The starting design is a nanobody that sits against a FAS1 domain of mouse periostin, with its CDR1 loop lying across a largely helical surface and CDR2 and CDR3 on either side.

Target: GTSIQDFLEAEDDLSSFRAAAITSDLLESLGRDGHFTLFAPTNEAFEKLPRGVLERIMGDKVASEALMKYHILNTLQCSEAITGGAVFETMEGNTIEIGCEGDSISINGIKMVNKKDIVTKNGVIHLIDEVL

Starting nanobody: QVKLEESGGGLVQAGGSLRLSCAASGRTSYIYDYGWFRQTPGKERELVAAIDYFGRNIHYADSVKGRFTISRDNAKSTVYLQMNSLKPEDTAVYYCAAGPVYNRYDYWGPGTQVTVSS

In silico complex, binder last:
Amino acid sequence: GTSIQDFLEAEDDLSSFRAAAITSDLLESLGRDGHFTLFAPTNEAFEKLPRGVLERIMGDKVASEALMKYHILNTLQCSEAITGGAVFETMEGNTIEIGCEGDSISINGIKMVNKKDIVTKNGVIHLIDEVL
Amino acid sequence: QVKLEESGGGLVQAGGSLRLSCAASGRTSYIYDYGWFRQTPGKERELVAAIDYFGRNIHYADSVKGRFTISRDNAKSTVYLQMNSLKPEDTAVYYCAAGPVYNRYDYWGPGTQVTVSS
């Protein structure tokens, strides 16, 4: 089976997020055993960032690390497990609110998940069209 | 795209203390630098205290050094200004400010009034 690391290494539409994972030295951590949930912003999501934010993320290990950790839950959360809205602590330490509105998932009140429940051997990936 | 809202202002006697809070919301706010500014009518805003995005680099204006403490709690998306030994000259509107570029604050709160009476 493939890990989250393997998926990120192979997926061209996630190249900006992969670069942040490399800058932060967290890419290999996403290949280790565990039960992770990753909210992975697509390249389209990165294009929406203000230039100053993008420059800090891409040029600063601490900023990249914060971004990466904010997009990772240290628990397994498939879409079926997210049934009534809940607040989760990310690996960064800040919380995110995940809500269910019909069949769609919202993050911090915004519907941004465009492909959900990508299963890997060490977790689940949800593709998002905004950077958190 | 970061929104900032200050709270904790009010009237306090000279020598007293207040703690201001700045609630930050918005995507990527956790990697921003933050600052507290203050302004009295007819004068320019002045920087009171600043803290960078990883909390290591902290700056204070000379007029508040030793009396004020800036801190941040990223888990609560909140920046604080603990103000001790307040003086009447500390009376001002206090603004929280944020930005992702060193020494540049693109986002501002509406401000909270602090009044220090004799």

Residues are numbered sequentially along each chain, not by an antibody scheme. CDR1 runs from the target's C-terminal end, around E130 and L132, to the helices carrying V53, R56 and A63. The nanobody's framework also hydrogen bonds to the target's N94. All structures and outcomes here are computed, and none has been checked in an experiment. Each step mutates the nanobody and compares the result with the parent, the best design up to that point.

What does Y53E do in CDR2? The tyrosine rests against the target's R56, D60 and A63 and hydrogen bonds to D60. The mutant is predicted to bind much worse, and its placement on the target is uncertain. Glutamate probably gives up useful ring packing while bringing a negative charge close to D60.

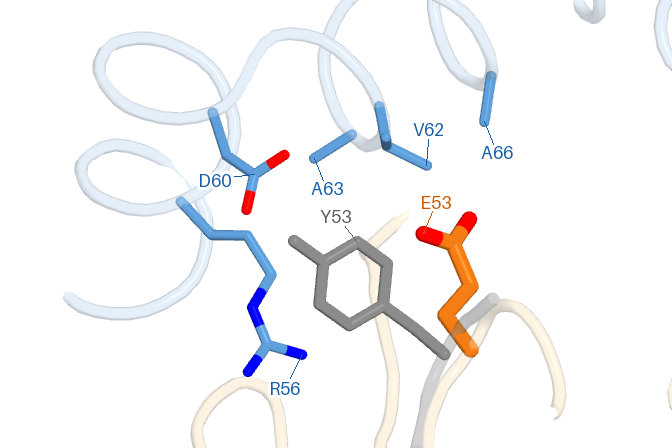
Y53E overlaid on the parent's pose near the target's R56, D60 and A63, with the old side chain in gray, the new one in orange and target residues in blue. Here and below, any dashes link polar atoms that lie close in one sampled model; only those that persist from model to model count as bonds in the text.

What happens when D33R reverses a charge in CDR1? The aspartate forms a salt bridge with the target's R56. This mutation is expected to reduce affinity. No reliable binding mode emerges, but the likely cause is that an attractive pair has become two positive charges.

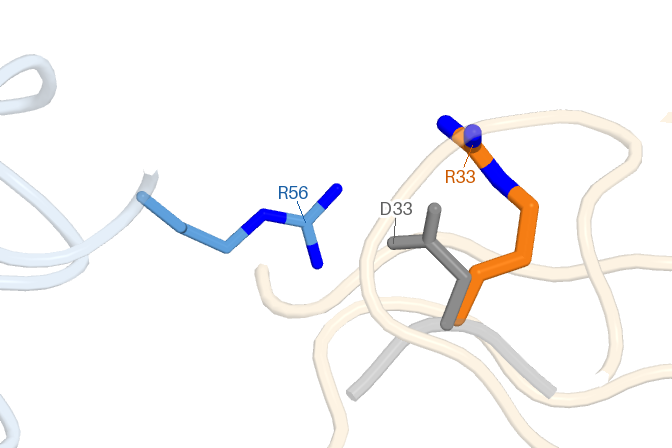
D33R overlaid on the parent's pose, with the target's R56.

How do R27Y and P100H fare together? R27, in CDR1, lies along the target's E130, V131 and L132 and forms a salt bridge with E130. P100, in CDR3, touches the target's G52 and V53, and its backbone hydrogen bonds to R56. The pair is predicted to bind worse, with no clear position on the target. Losing the salt bridge or the proline could each matter, and this step cannot separate them.

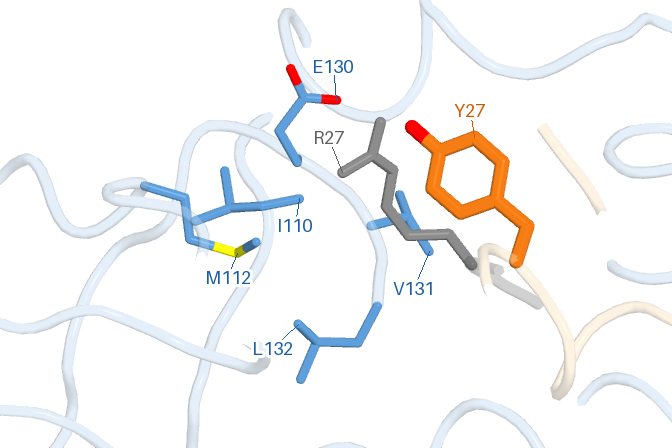
R27Y overlaid on the parent's pose, with the target's E130, V131 and L132.

What about P100R alone? This replaces the proline beside the target's G52, V53 and R56 with a long, positive side chain. Affinity is expected to fall. The complex is too uncertain to read contacts from, though the loop may depend on proline's compact, rigid ring.

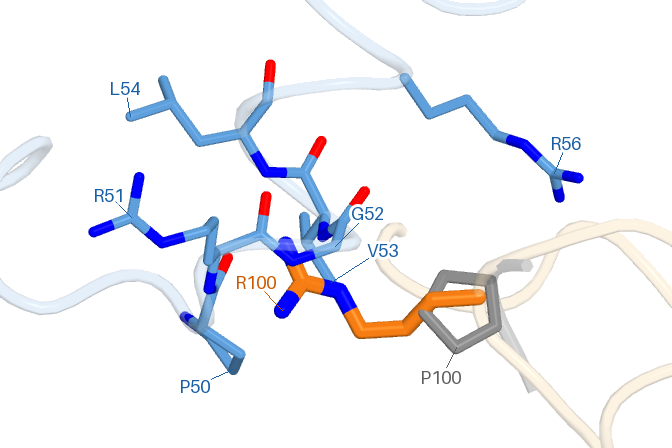
P100R overlaid on the parent's pose, with the target's G52, V53 and R56.

Next, what comes of Y30D with F54Y? Y30, in CDR1, packs against the target's A66, L67 and Y70 and hydrogen bonds to the backbone of L132. F54, in CDR2, touches the target's V62. The double mutant is predicted to bind worse and has no dependable pose. Aspartate seems a poor match for the hydrophobic patch under Y30, but the added hydroxyl at 54 may also contribute.

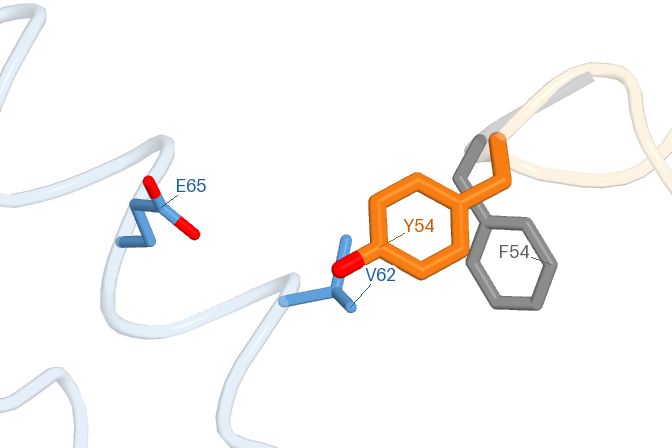
F54Y overlaid on the parent's pose, with the target's V62 and E65.

How does D33V compare with the parent? Here the aspartate paired with the target's R56 becomes small and nonpolar. The mutation is expected to reduce affinity, again leaving the docking unresolved. Since a neutral replacement loses ground just as a positive one does, the salt bridge itself appears valuable.

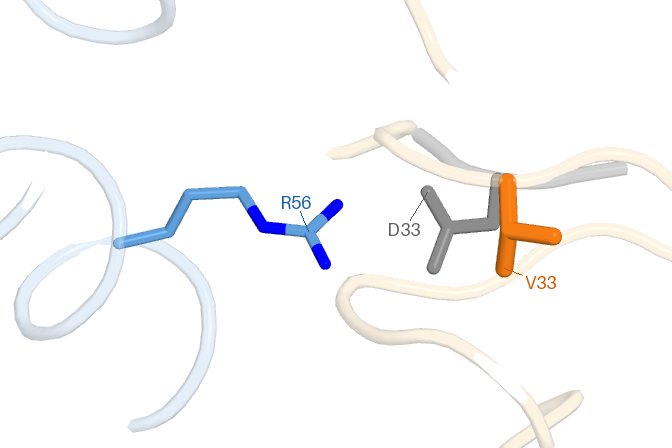
D33V overlaid on the parent's pose, with the target's R56.

What does Y30R make of the tyrosine's site? The original ring covers the target's A66, L67 and Y70, with a hydrogen bond to L132. The arginine version is predicted to bind worse, and where it sits is unclear. Arginine can donate hydrogen bonds, but a flexible, charged chain is probably a poor substitute for a ring on this surface.

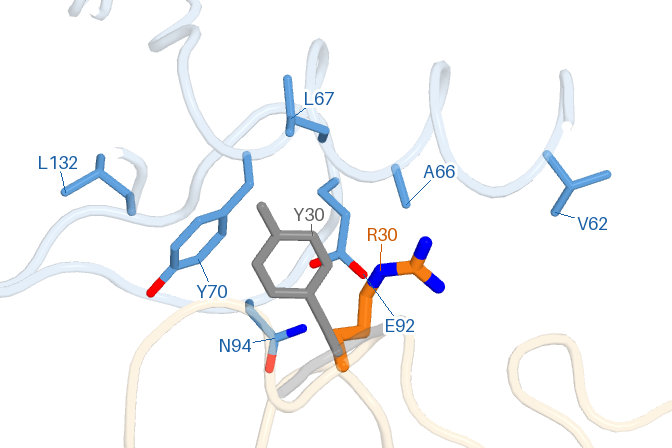
Y30R overlaid on the parent's pose, with the target's A66, L67, Y70 and L132.

And P100I? Isoleucine keeps the position nonpolar where proline meets the target's G52 and V53. Affinity is expected to drop sharply, and no trustworthy pose is found. Hydrophobicity alone seems insufficient, which points to proline's shape or its restraint on the backbone. The starting design is still the parent.

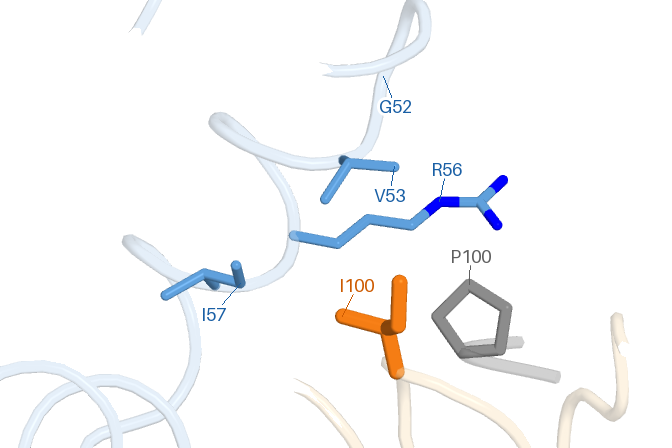
P100I, with the target's G52, V53, R56 and I57.

What happens when I31L and V101E arrive together? I31, in CDR1, packs against the target's I57 and A63, and its backbone hydrogen bonds to R56. V101, in CDR3, only grazes the target's G52 and R56. This design is predicted to bind better and becomes the parent. L31 keeps the old contacts and also reaches the target's V53, while E101 remains at the fringe. Nearby, the nanobody's T28 picks up V131, and P100 trades V53 for P50. Leucine may fit the hydrophobic patch more fully, but neither mutation is tested alone, so the credit stays with the pair.

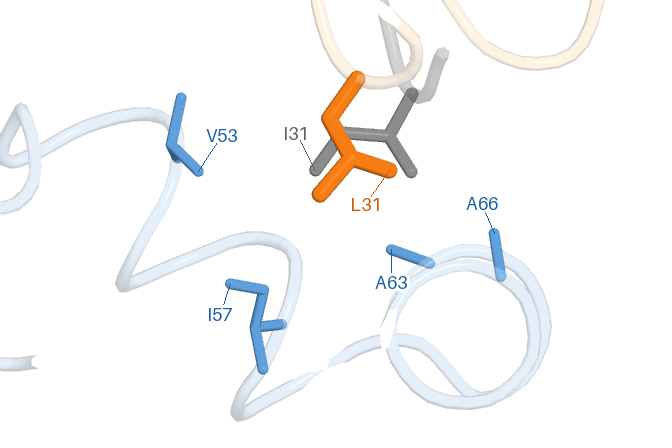
I31L, with the target's V53, I57, A63 and A66.

What does F54L do on this new parent? The phenylalanine's only packing partner is the target's V62. The mutation is expected to enhance affinity and is carried forward. Leucine still touches V62, and the framework's N74 loses its backbone hydrogen bond to the target's N94. These contacts do not explain the gain, though a smaller aliphatic group may sit more comfortably against valine.

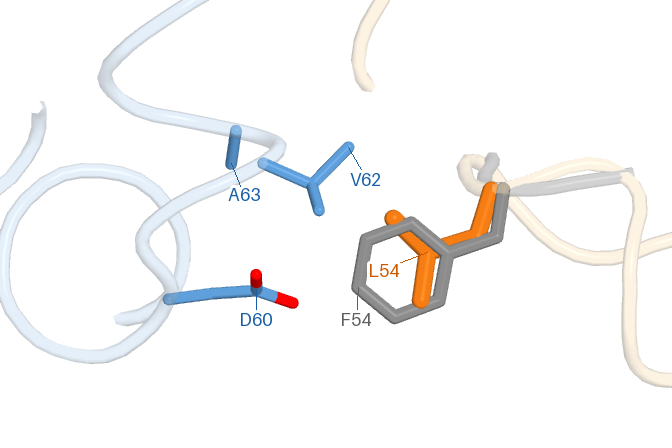
F54L, with the target's D60, V62 and A63.

How does CDR2 respond to Y53F with L54K? Y53 packs against the target's R56, D60 and A63 and hydrogen bonds to D60, while L54 touches V62. The pair is predicted to bind about as well as the parent, which stays in place. F53 loses the hydrogen bond but keeps the packing and adds V62. K54 retains V62 and forms a salt bridge with D60. Elsewhere, the framework bond to N94 returns, L31 loses V53, and P100 shifts from P50 to G52 and V53. One way of engaging D60 may be compensating for the other.

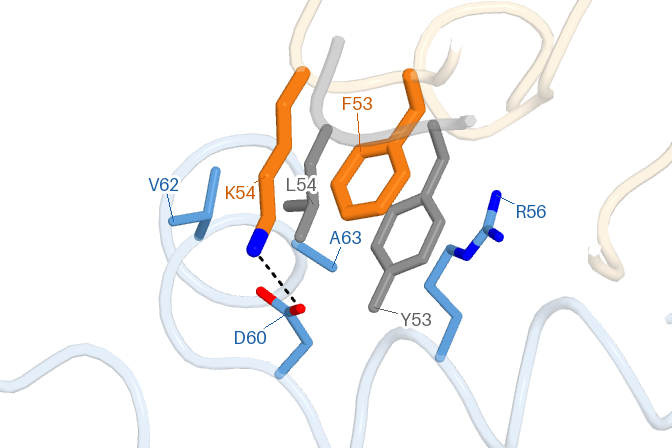
Y53F and L54K, with the target's R56, D60, V62 and A63.

What if L31E places an acid in the middle of CDR1? The leucine contacts the target's V53, I57 and A63, with a backbone hydrogen bond to R56. The mutation is expected to reduce affinity greatly. Glutamate keeps that bond and the V53 contact but loses I57 and A63, and the nanobody's E101 comes away from G52. The likely cost is a charge in a hydrophobic site, with no salt bridge to R56 in return.

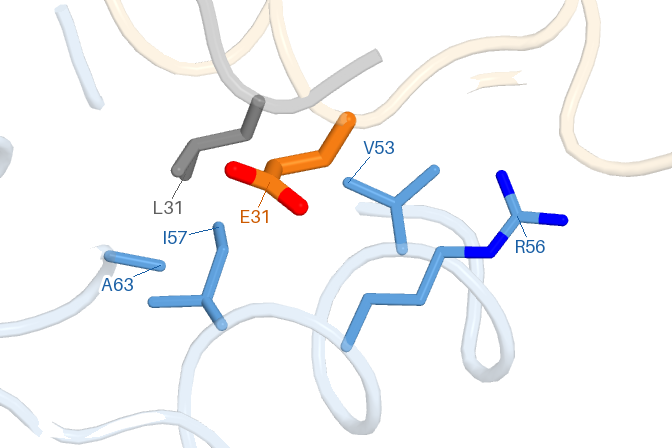
L31E, with the target's V53, R56, I57 and A63.

Where does Y30S lead? In the current parent, the tyrosine packs against the target's A66, L67, Y70 and L132 and hydrogen bonds to the L132 backbone. The serine mutant is predicted to bind much worse, with no settled pose. It retains a hydroxyl, but is presumably too short to cover the patch or reach the same partner.

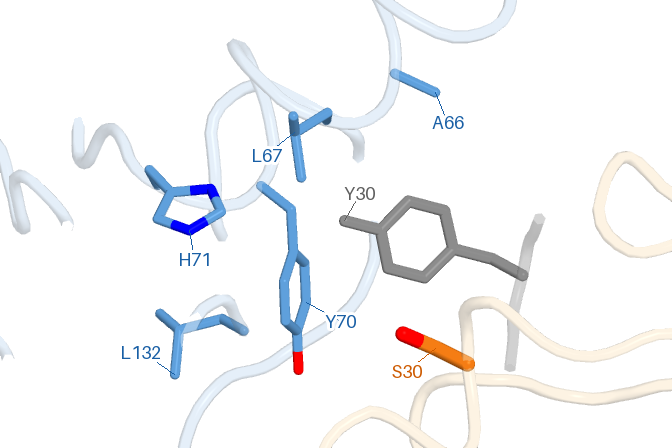
Y30S, with the target's A66, L67, Y70, H71 and L132.

What does Y53E do in the current background? The tyrosine still lies against the target's R56, D60 and A63, hydrogen bonded to D60. Once more, affinity is expected to fall steeply. This time the contacts can be read: E53 forms a salt bridge with the target's R56, and the framework bond to N94 reappears. However, the glutamate loses the packing on D60 and A63 and sits close to D60's negative charge. Repulsion and lost packing seem to outweigh the new bonds.

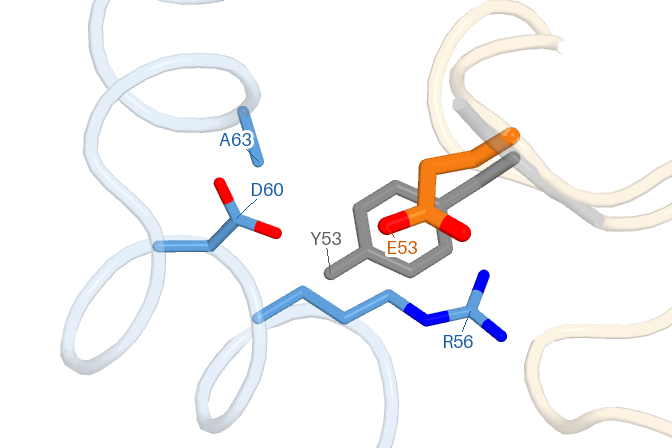
Y53E, with the target's R56, D60 and A63.

Does L54I change anything? The leucine touches the target's V62, and isoleucine is the same size but branches nearer the backbone. This version is predicted to bind better and becomes the parent. I54 has the same packing partner, so the contacts offer no explanation, although a subtly closer fit is plausible.

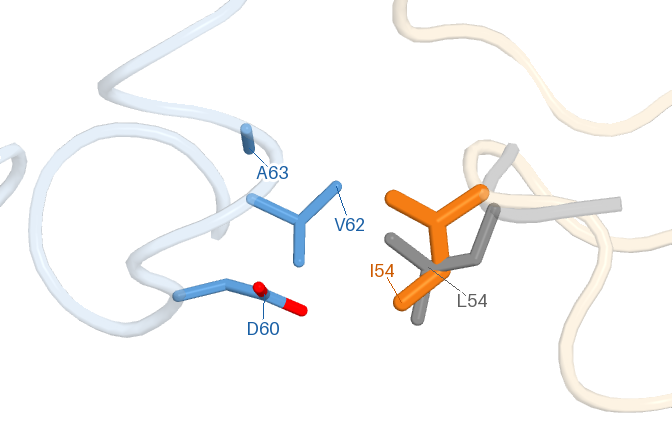
L54I, with the target's D60, V62 and A63.

How does Y53W fare? It puts a larger ring where tyrosine packs against the target's R56, D60 and A63 and hydrogen bonds to D60. A large reduction in affinity is expected. Tryptophan keeps those packing partners and adds V62, but the hydrogen bond disappears. Unlike the earlier phenylalanine variant, it has no neighboring lysine to engage D60, and its bulk may also be awkward here.

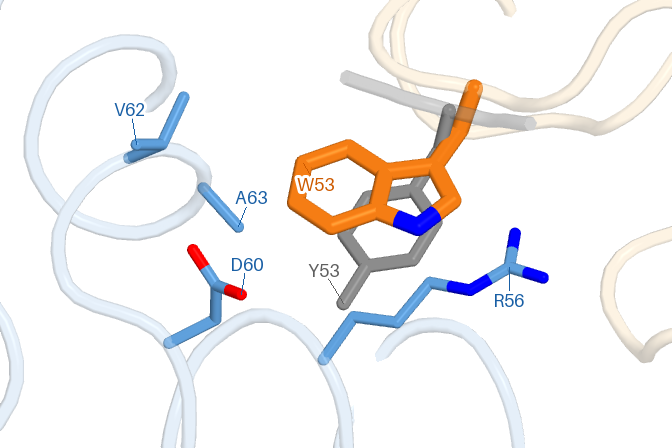
Y53W, with the target's R56, D60, V62 and A63.

What does P100W do to CDR3? The proline now rests on the target's P50 and keeps its backbone hydrogen bond to R56. The mutant is predicted to bind much worse. W100 preserves both contacts and adds G52 and V53, and the framework bond to N94 returns, but the nanobody's T28 and L31 both lose V53. The large ring may be displacing CDR1 while also removing proline's restraint on the loop.

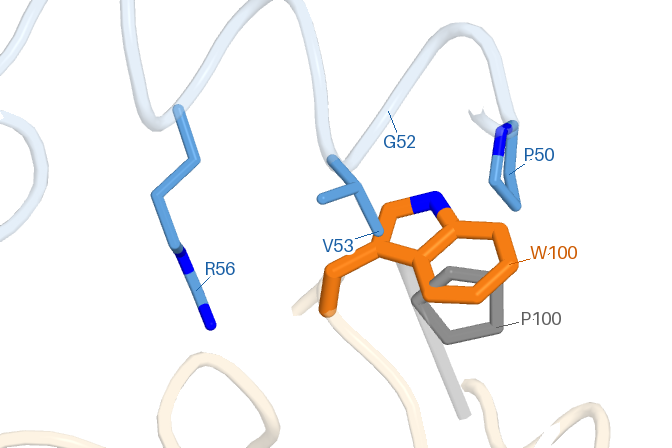
P100W, with the target's P50, G52, V53 and R56.

The best design overall carries I31L, F54I (reached through leucine) and V101E. It is predicted to bind much better than the starting nanobody, with moderate confidence in the modelled interface. In that model, the nanobody's own R56, in CDR2, also forms a salt bridge with the target's D60.

Final nanobody: QVKLEESGGGLVQAGGSLRLSCAASGRTSYLYDYGWFRQTPGKERELVAAIDYIGRNIHYADSVKGRFTISRDNAKSTVYLQMNSLKPEDTAVYYCAAGPEYNRYDYWGPGTQVTVSS

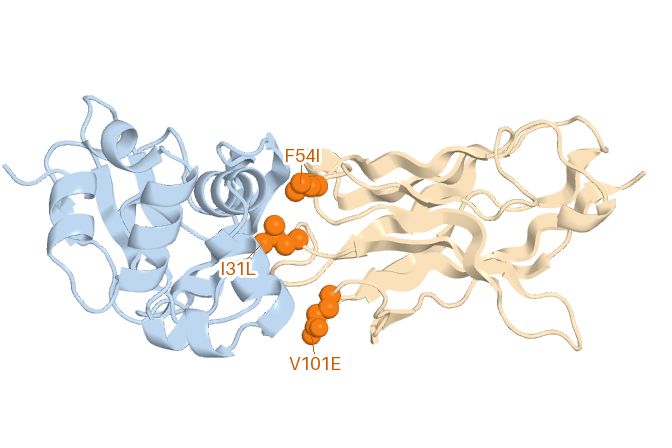
The whole final complex, with the target in pale blue, the nanobody in pale orange and the side chains that differ from the start as orange spheres.

For this target, the predictions favor a hydrophobic CDR1 core with well-placed polar partners around it. That means tyrosine at 30 to cover the target's A66, L67 and Y70 and bond to L132, and an aliphatic residue such as leucine at 31 against V53, I57 and A63. Aspartate at 33 pairs with the target's R56. Arginine at 27 pairs with E130, though its contribution, like that of glutamate at 101, is never isolated.

In CDR2, the predictions favor a tyrosine-sized ring at 53 with some way of engaging the target's D60. At 54, isoleucine ranks above leucine, and leucine above phenylalanine, against V62. In CDR3, proline at 100 outperforms every replacement tried. The changes to avoid are charged or tiny side chains at 30, an acid at 31 or 53, loss of the acid at 33, and tryptophan at 53 or 100, even where the substitution adds contacts.